User: The target is a SET domain-containing protein from Teratosphaeriaceae, possibly just one domain of it: MYQIRHTAAKGLGVFATRNIPRGSRILSEKPVFLVKSEKDVYNAFRSLHEQDRNELMQLSVSSQRRSNLLGWAEGLWHASRQALSGGLVVARGDSQTKTRLPDLYSITEYPAVLNVFRNNNFDIGNGTQAIFKDICRLNHACIPNAQGNFNSNLDRFTIHALRPISEDEEITLSYLAEHGASRDARQHRLKSNYGFPCDCPACDSTTERGKLDEEARQKMQSRLHSYAQSVSEHDCPDQAAELEIMNQMIEMREEQGLAGRELATMCFSAAELAAKIGRRDVALKLANKGLRLDEDAVGTDNPIFEESQARVRAMAIV
The starting design is a 65-residue minibinder: MTIKELLKEIEKIVKELAKKAITFKKHYKIFKQQLTNSKFMSEEEKIELLEEFLEYMSSFAKKKK

Here is the predicted structure of the unmutated complex.
Amino acid sequence: MYQIRHTAAKGLGVFATRNIPRGSRILSEKPVFLVKSEKDVYNAFRSLHEQDRNELMQLSVSSQRRSNLLGWAEGLWHASRQALSGGLVVARGDSQTKTRLPDLYSITEYPAVLNVFRNNNFDIGNGTQAIFKDICRLNHACIPNAQGNFNSNLDRFTIHALRPISEDEEITLSYLAEHGASRDARQHRLKSNYGFPCDCPACDSTTERGKLDEEARQKMQSRLHSYAQSVSEHDCPDQAAELEIMNQMIEMREEQGLAGRELATMCFSAAELAAKIGRRDVALKLANKGLRLDEDAVGTDNPIFEESQARVRAMAIV
Amino acid sequence: MTIKELLKEIEKIVKELAKKAITFKKHYKIFKQQLTNSKFMSEEEKIELLEEFLEYMSSFAKKKK
């Protein structure tokens, strides 16, 4: 269903080998390793079989990522501590086991492993971070065509198509935790945390669509911010106006291609507001839309979907 | 502050703000979802994002007086 290919601008990427229907599970992987803290990464890496270590060291990294300089400094500091103590840090899963053997090779390997981890890890919940073989090669788009979620019923990270993906189209995720942010804010975050400028269609101000969509997002964000500020300063909520702003935002973002759990949360939040003000038919329509979006993103076998089903049922009874 | 402590402070502020507008709760829910399942995020980067989010939400909780 997918293939790893070389890209001109981003190194490797993941591409569809056929048309992929909306909601399809494209990838499903168990973690290569898990950690609860960056201090455990090197030991976890050293506990892997040689083939897995070699594959991980081929993952892309950015020299411009802010943590790259910190990674080199931490590696040098860590290797210096090991030399003074006469030992190496050897990981066994989440535990650290030190040896007393000096190893000058760790001076360069420790920061390199940290750099790979910092550029490729996924948060899978409860403060646990993981590395994956193929999923780590998915590139960023600000309005992605796929979404990843950890499925605790499977103990796997799953990647689902949020919309139909054409043959030979690149499969993308969002790396950002700031939905709806301005292009400048997204660019700043991507450069600062991941070391690259974004050139996805949503960030492309040279196209008419990229420019108009950005302007529309900024206008709606300004309306929502102004409402939020007025309510917080003057304690004058207007829930019908809030619902109208939320509905217009949902419609605009959907027309611009947003889907998945971000849009589902917008739908469920608007549904909650609609129910609160007595607009039950609107609330159910929005909640059912949110449920379909969550199904697309996570599948029916993820506890997230079960929770969303329960929310729709509770709303339908009241 | 730890990630857990920052989340607790954010939840306290968001709970009060959400009484006035559901958009505050929505914004936090989306932010929290995106911190989970995020790619390329270190503990330091999470703390920085949480601190920025806390500062942003706190700006709406400023006193009118």
Where does it sit?

Advisor: Its second and third helices lie against a helical region of the target that includes H225, A228, E242 and T265. The loop between them reaches the target's N121, F122, D123 and Y175. All structures and binding outcomes here are computed by a model, not measured.

User: The first round tries T36N+K64N, both in binder loops. What happens?

Advisor: The pair is predicted to bind far worse than the starting design, our incumbent. Binder T36 only grazes the target's D123 to G125, while K64 rests against target E233. With asparagines there, the model finds no reliable placement, and either swap could be responsible.

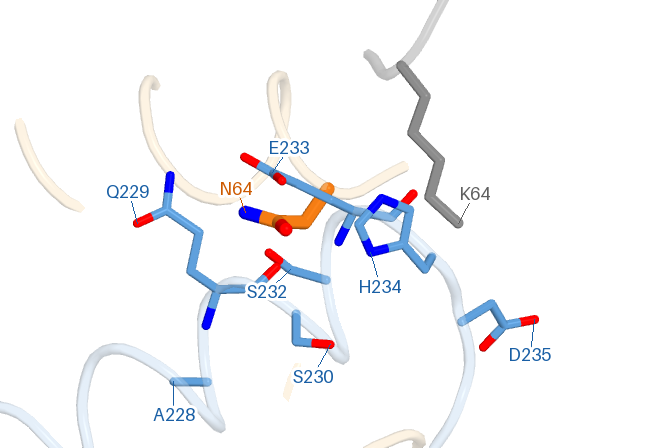
K64N overlaid on the earlier pose near target S232, E233 and H234, with the old side chain gray, the new one orange and target residues blue. Dashes in these pictures mark polar contacts in a single prediction; the text follows the consensus of the predictions, so the two can differ.

User: What about E45P+K64R?

Advisor: Predicted binding is essentially unchanged, so the incumbent stays. Binder E45, in the third helix, forms a salt bridge with target R65 and leans on N193, whereas proline hardly reaches either. R64 keeps the contact with target E233. The salt bridge seems dispensable, though the arginine could be masking a cost.

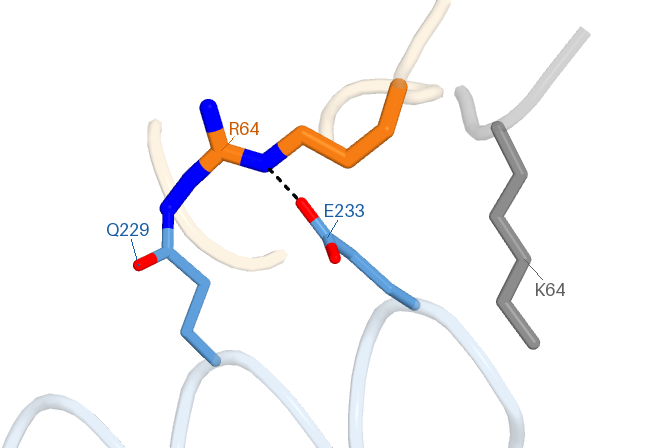
K64R beside target Q229 and E233, with the old binder overlaid on the new pose.

User: And K20E, in the first helix?

Advisor: It is expected to be a much weaker binder, with no dependable pose. Binder K20 lies against target V231, near D235. Reversing the charge could bring repulsion from that aspartate, and the shorter side chain may also cover the valine less well.

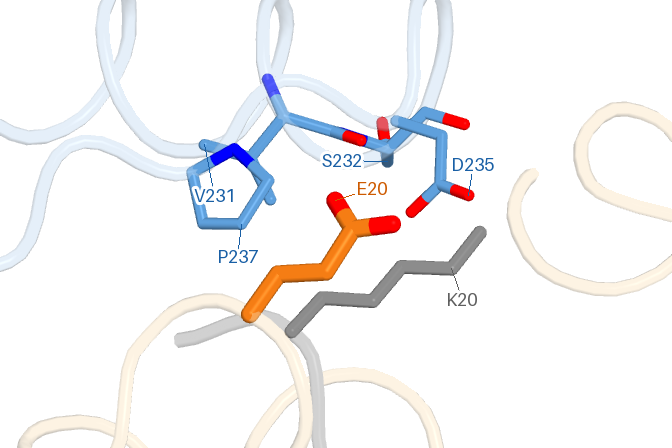
K20E overlaid on the earlier pose near target V231, S232, D235 and P237.

User: How does N37D fare in the connecting loop?

Advisor: It comes out far behind in the prediction. Binder N37 nestles against target G148, N149 and F157, hydrogen bonding to N149 and the backbone of F150, while its own backbone pairs with D123. Aspartate has a similar shape, but its charged side chain cannot donate a hydrogen bond. That may be why the model can no longer place the binder with confidence.

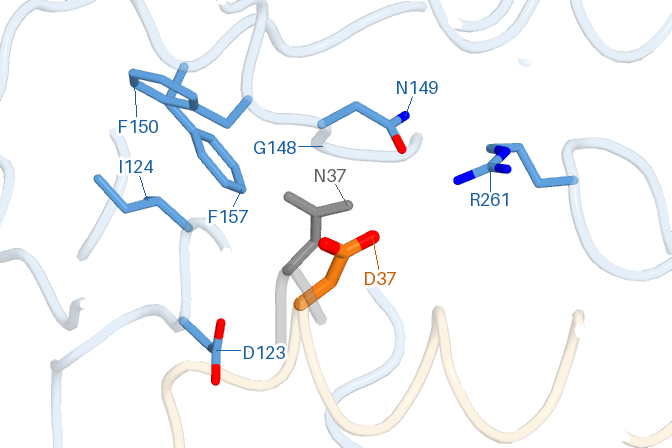
N37D overlaid on the earlier pose among target D123, G148, N149, F150 and F157.

User: What does I22T do in the second helix?

Advisor: It is predicted to impair binding severely. Binder I22 sits against target E272 and L273, and its backbone hydrogen bonds to E242. Threonine loses these contacts and merely brushes target Q239 and K276. Binder K25 also loses its salt bridge to target E272. The larger hydrophobic side chain probably holds this end of the helix in place.

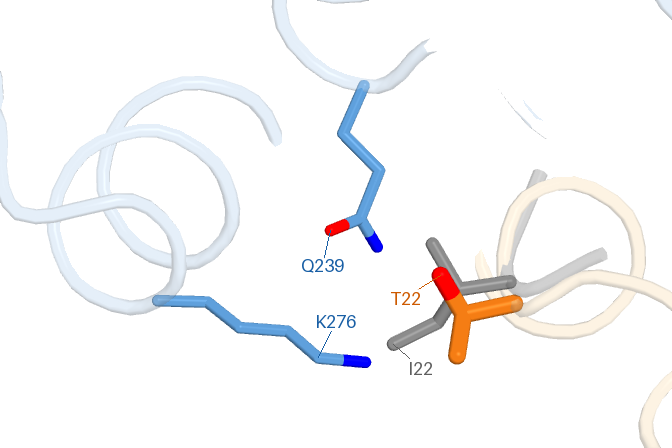
I22T near target Q239 and K276, with the old binder overlaid on the new pose.

User: And its neighbour, with A21Y?

Advisor: Predicted binding is sharply reduced, and no credible pose emerges. Binder A21, in the turn before the second helix, makes only slight contact with target Y227, V231 and E242. That need not mean there is room to spare, and a tyrosine ring may simply be too large.

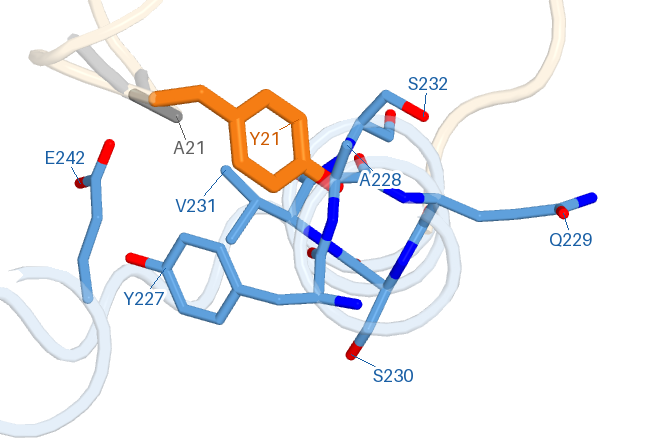
A21Y overlaid on the earlier pose near target Y227, V231 and E242.

User: What comes of S38P+E45N?

Advisor: This variant is predicted to bind far worse, with its placement left uncertain. Binder S38 has a backbone hydrogen bond to the backbone of target D123, which proline, rigid and lacking an amide hydrogen, could disrupt. N45 cannot keep the salt bridge to target R65, but the earlier proline variant does without it too. S38P is thus the likelier cause, though it is not tested alone.

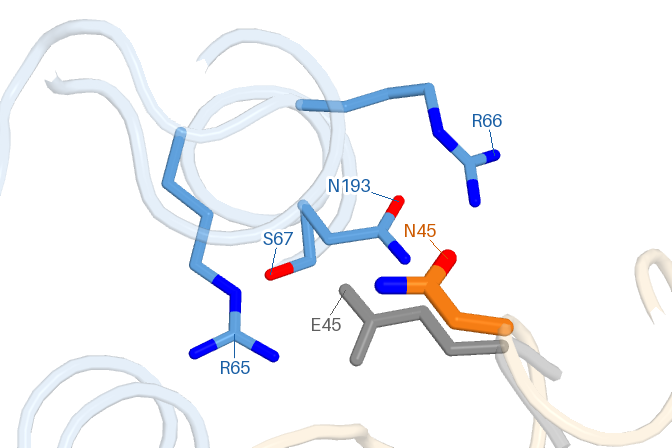
E45N overlaid on the earlier pose near target R65, R66 and N193.

User: How about H27D+F40D?

Advisor: The pair falls well behind the incumbent in the prediction and yields no trustworthy pose. Binder H27, in the second helix, just skims target H179. F40, in the connecting loop, lies against target N119, N120, Y175 and Y194, with backbone hydrogen bonds to R65, N121 and Y194. A charge may be costly in such a close setting, but the effects of the swaps cannot be separated.

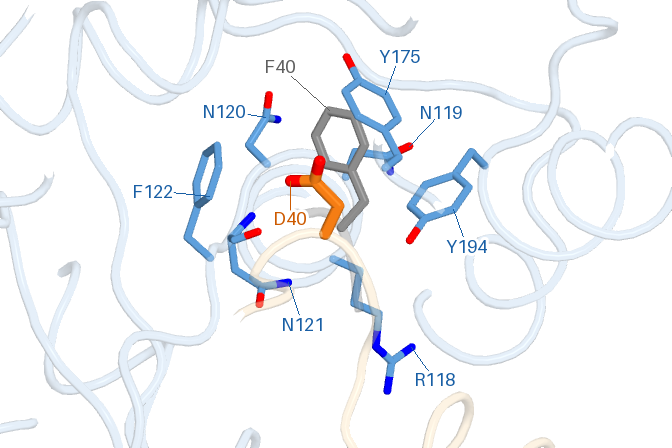
F40D overlaid on the earlier pose among target N119, N120, N121, Y175 and Y194.

User: And F40Q by itself?

Advisor: It too is expected to be a far weaker binder, again without a settled pose. Glutamine is neutral, so charge is not needed for a large drop here. Perhaps a polar side chain cannot satisfy its hydrogen bonds where the ring sits, between the target's asparagines and tyrosines.

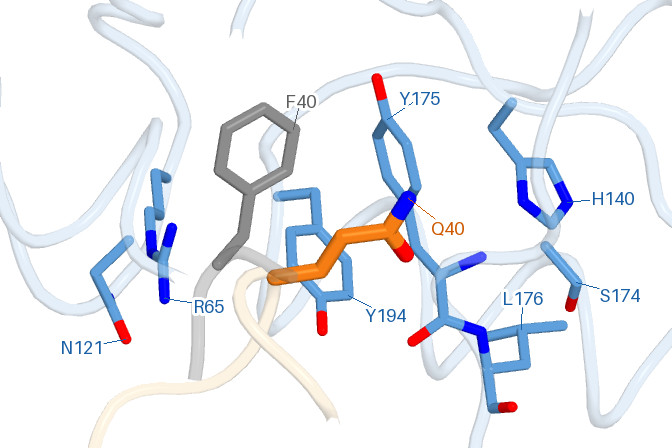
F40Q overlaid on the earlier pose near target R65, N121, Y175 and Y194.

User: What happens with Q34N, in the second helix?

Advisor: It is predicted to improve binding and becomes the incumbent. Binder Q34 touches target A177 and hydrogen bonds to the backbone of H179. The shorter asparagine still touches A177 but bonds to that residue's backbone instead, and binder L35 now meets A177 as well. The shorter reach plausibly lets the helix sit more snugly against this target loop.

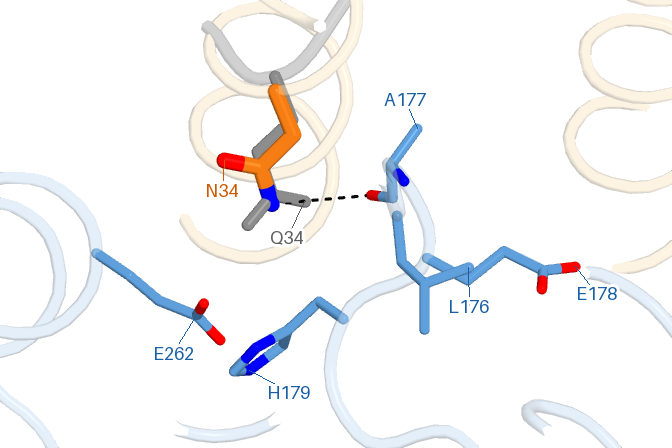
Q34N beside target L176, A177, E178 and H179.

User: With Q34N carried forward, what does K20H do?

Advisor: Predicted binding is greatly reduced, and the model cannot dock it convincingly. In the incumbent, binder K20 both contacts target V231 and hydrogen bonds to the backbone of S232. Since histidine and glutamate both fare poorly, this position probably depends on lysine's reach, its positive tip, or both.

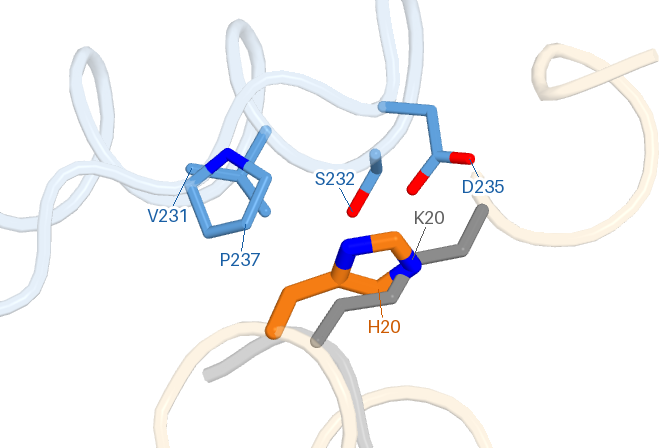
K20H overlaid on the earlier pose near target V231, S232, D235 and P237.

User: What about F24Y+I30L, both in the second helix?

Advisor: The pair is predicted to bind worse, so neither is kept. Binder Y24 retains phenylalanine's contact with target A228 and adds a hydrogen bond to its backbone. L30 still meets target E262 and T265 but trades H179 for M266. Binder H27 also loses target H179, and K26 loses M266. The altered packing may outweigh the new bond, but neither swap can be singled out.

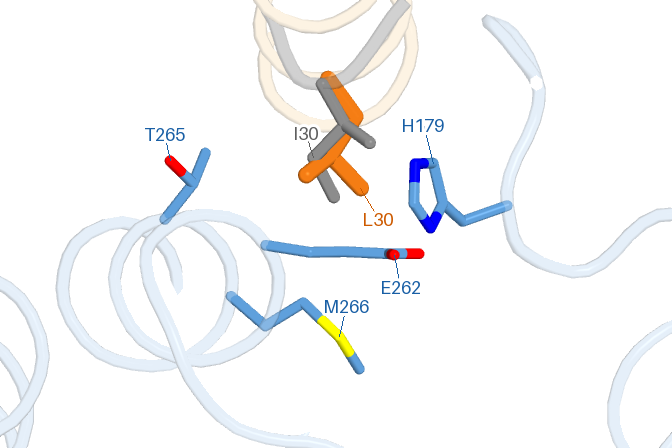
I30L among target H179, E262, T265 and M266.

User: And N34D+L49I?

Advisor: It is expected to be a much weaker binder, and no reliable pose is found. An aspartate side chain cannot donate the hydrogen bond that binder N34 makes to the backbone of target A177, and it puts negative charge near target E178. Binder L49, in the third helix, rests on target E178 and R189, where isoleucine's different branching may fit less well. Either could explain the result.

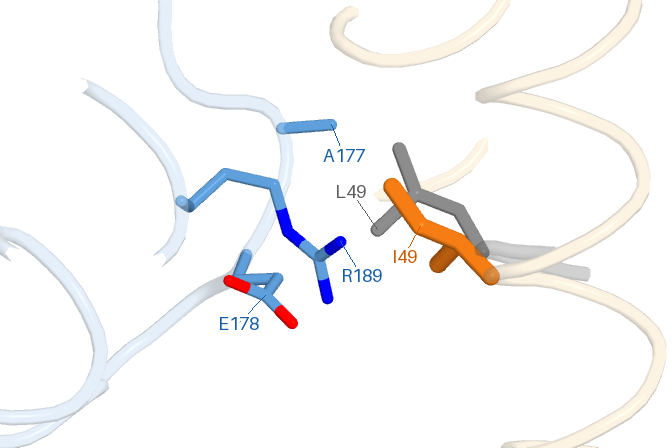
L49I overlaid on the earlier pose near target A177, E178 and R189.

User: How does K39P+F40G do in the connecting loop?

Advisor: It comes out ahead in the prediction and becomes the incumbent. Binder P39 keeps lysine's contacts with target F122 and Y175 and the backbone hydrogen bond to Y194, but loses the bond to the backbone of C136. G40 gives up the ring's packing and its own bond to target Y194, retaining the backbone pairing with N121. Further along, binder E43 gains hydrogen bonds to target E38.

So the ring at position 40 is not essential, at least beside proline. Rigid proline and flexible glycine may suit this bend without placing a polar side chain at 40, though neither can be credited alone.

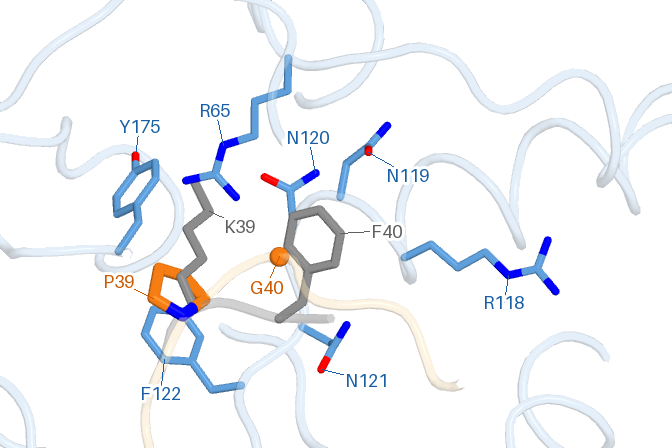
K39P+F40G near target N119, N120, N121, F122 and Y175.

User: Which design is best overall?

Advisor: The one carrying Q34N+K39P+F40G, which has a confidently modelled interface and is predicted to bind better than the start: MTIKELLKEIEKIVKELAKKAITFKKHYKIFKQNLTNSPGMSEEEKIELLEEFLEYMSSFAKKKK

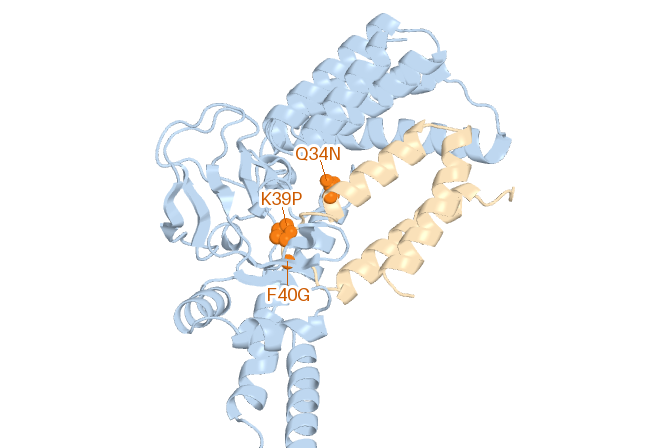
The whole final complex, with the target pale blue, the binder pale orange and side chains that differ from the start as orange spheres.

User: What does this target want from a binder?

Advisor: Around the second helix, the predictions favor lysine at binder position 20 for target V231 and S232, a small residue at 21, and hydrophobic isoleucine at 22 against L273. They prefer F24 and I30 kept as a pair, and a short hydrogen bond donor, asparagine, at 34 for the backbone of target A177.

In the connecting loop, they favor neutral asparagine at 37 and proline with glycine at 39 and 40, where the binder's backbone bonds to target Y194 and N121. The third helix contacts target R189 through L49 and E52, and H225 through Y56 and F60, though none of these is tested alone.

The predictions argue against glutamate or histidine at 20, a bulky ring at 21, threonine at 22, aspartate at 37 and glutamine at 40. Proline at 38 and aspartate at 34 or 40 also look risky, but that evidence comes only from paired swaps.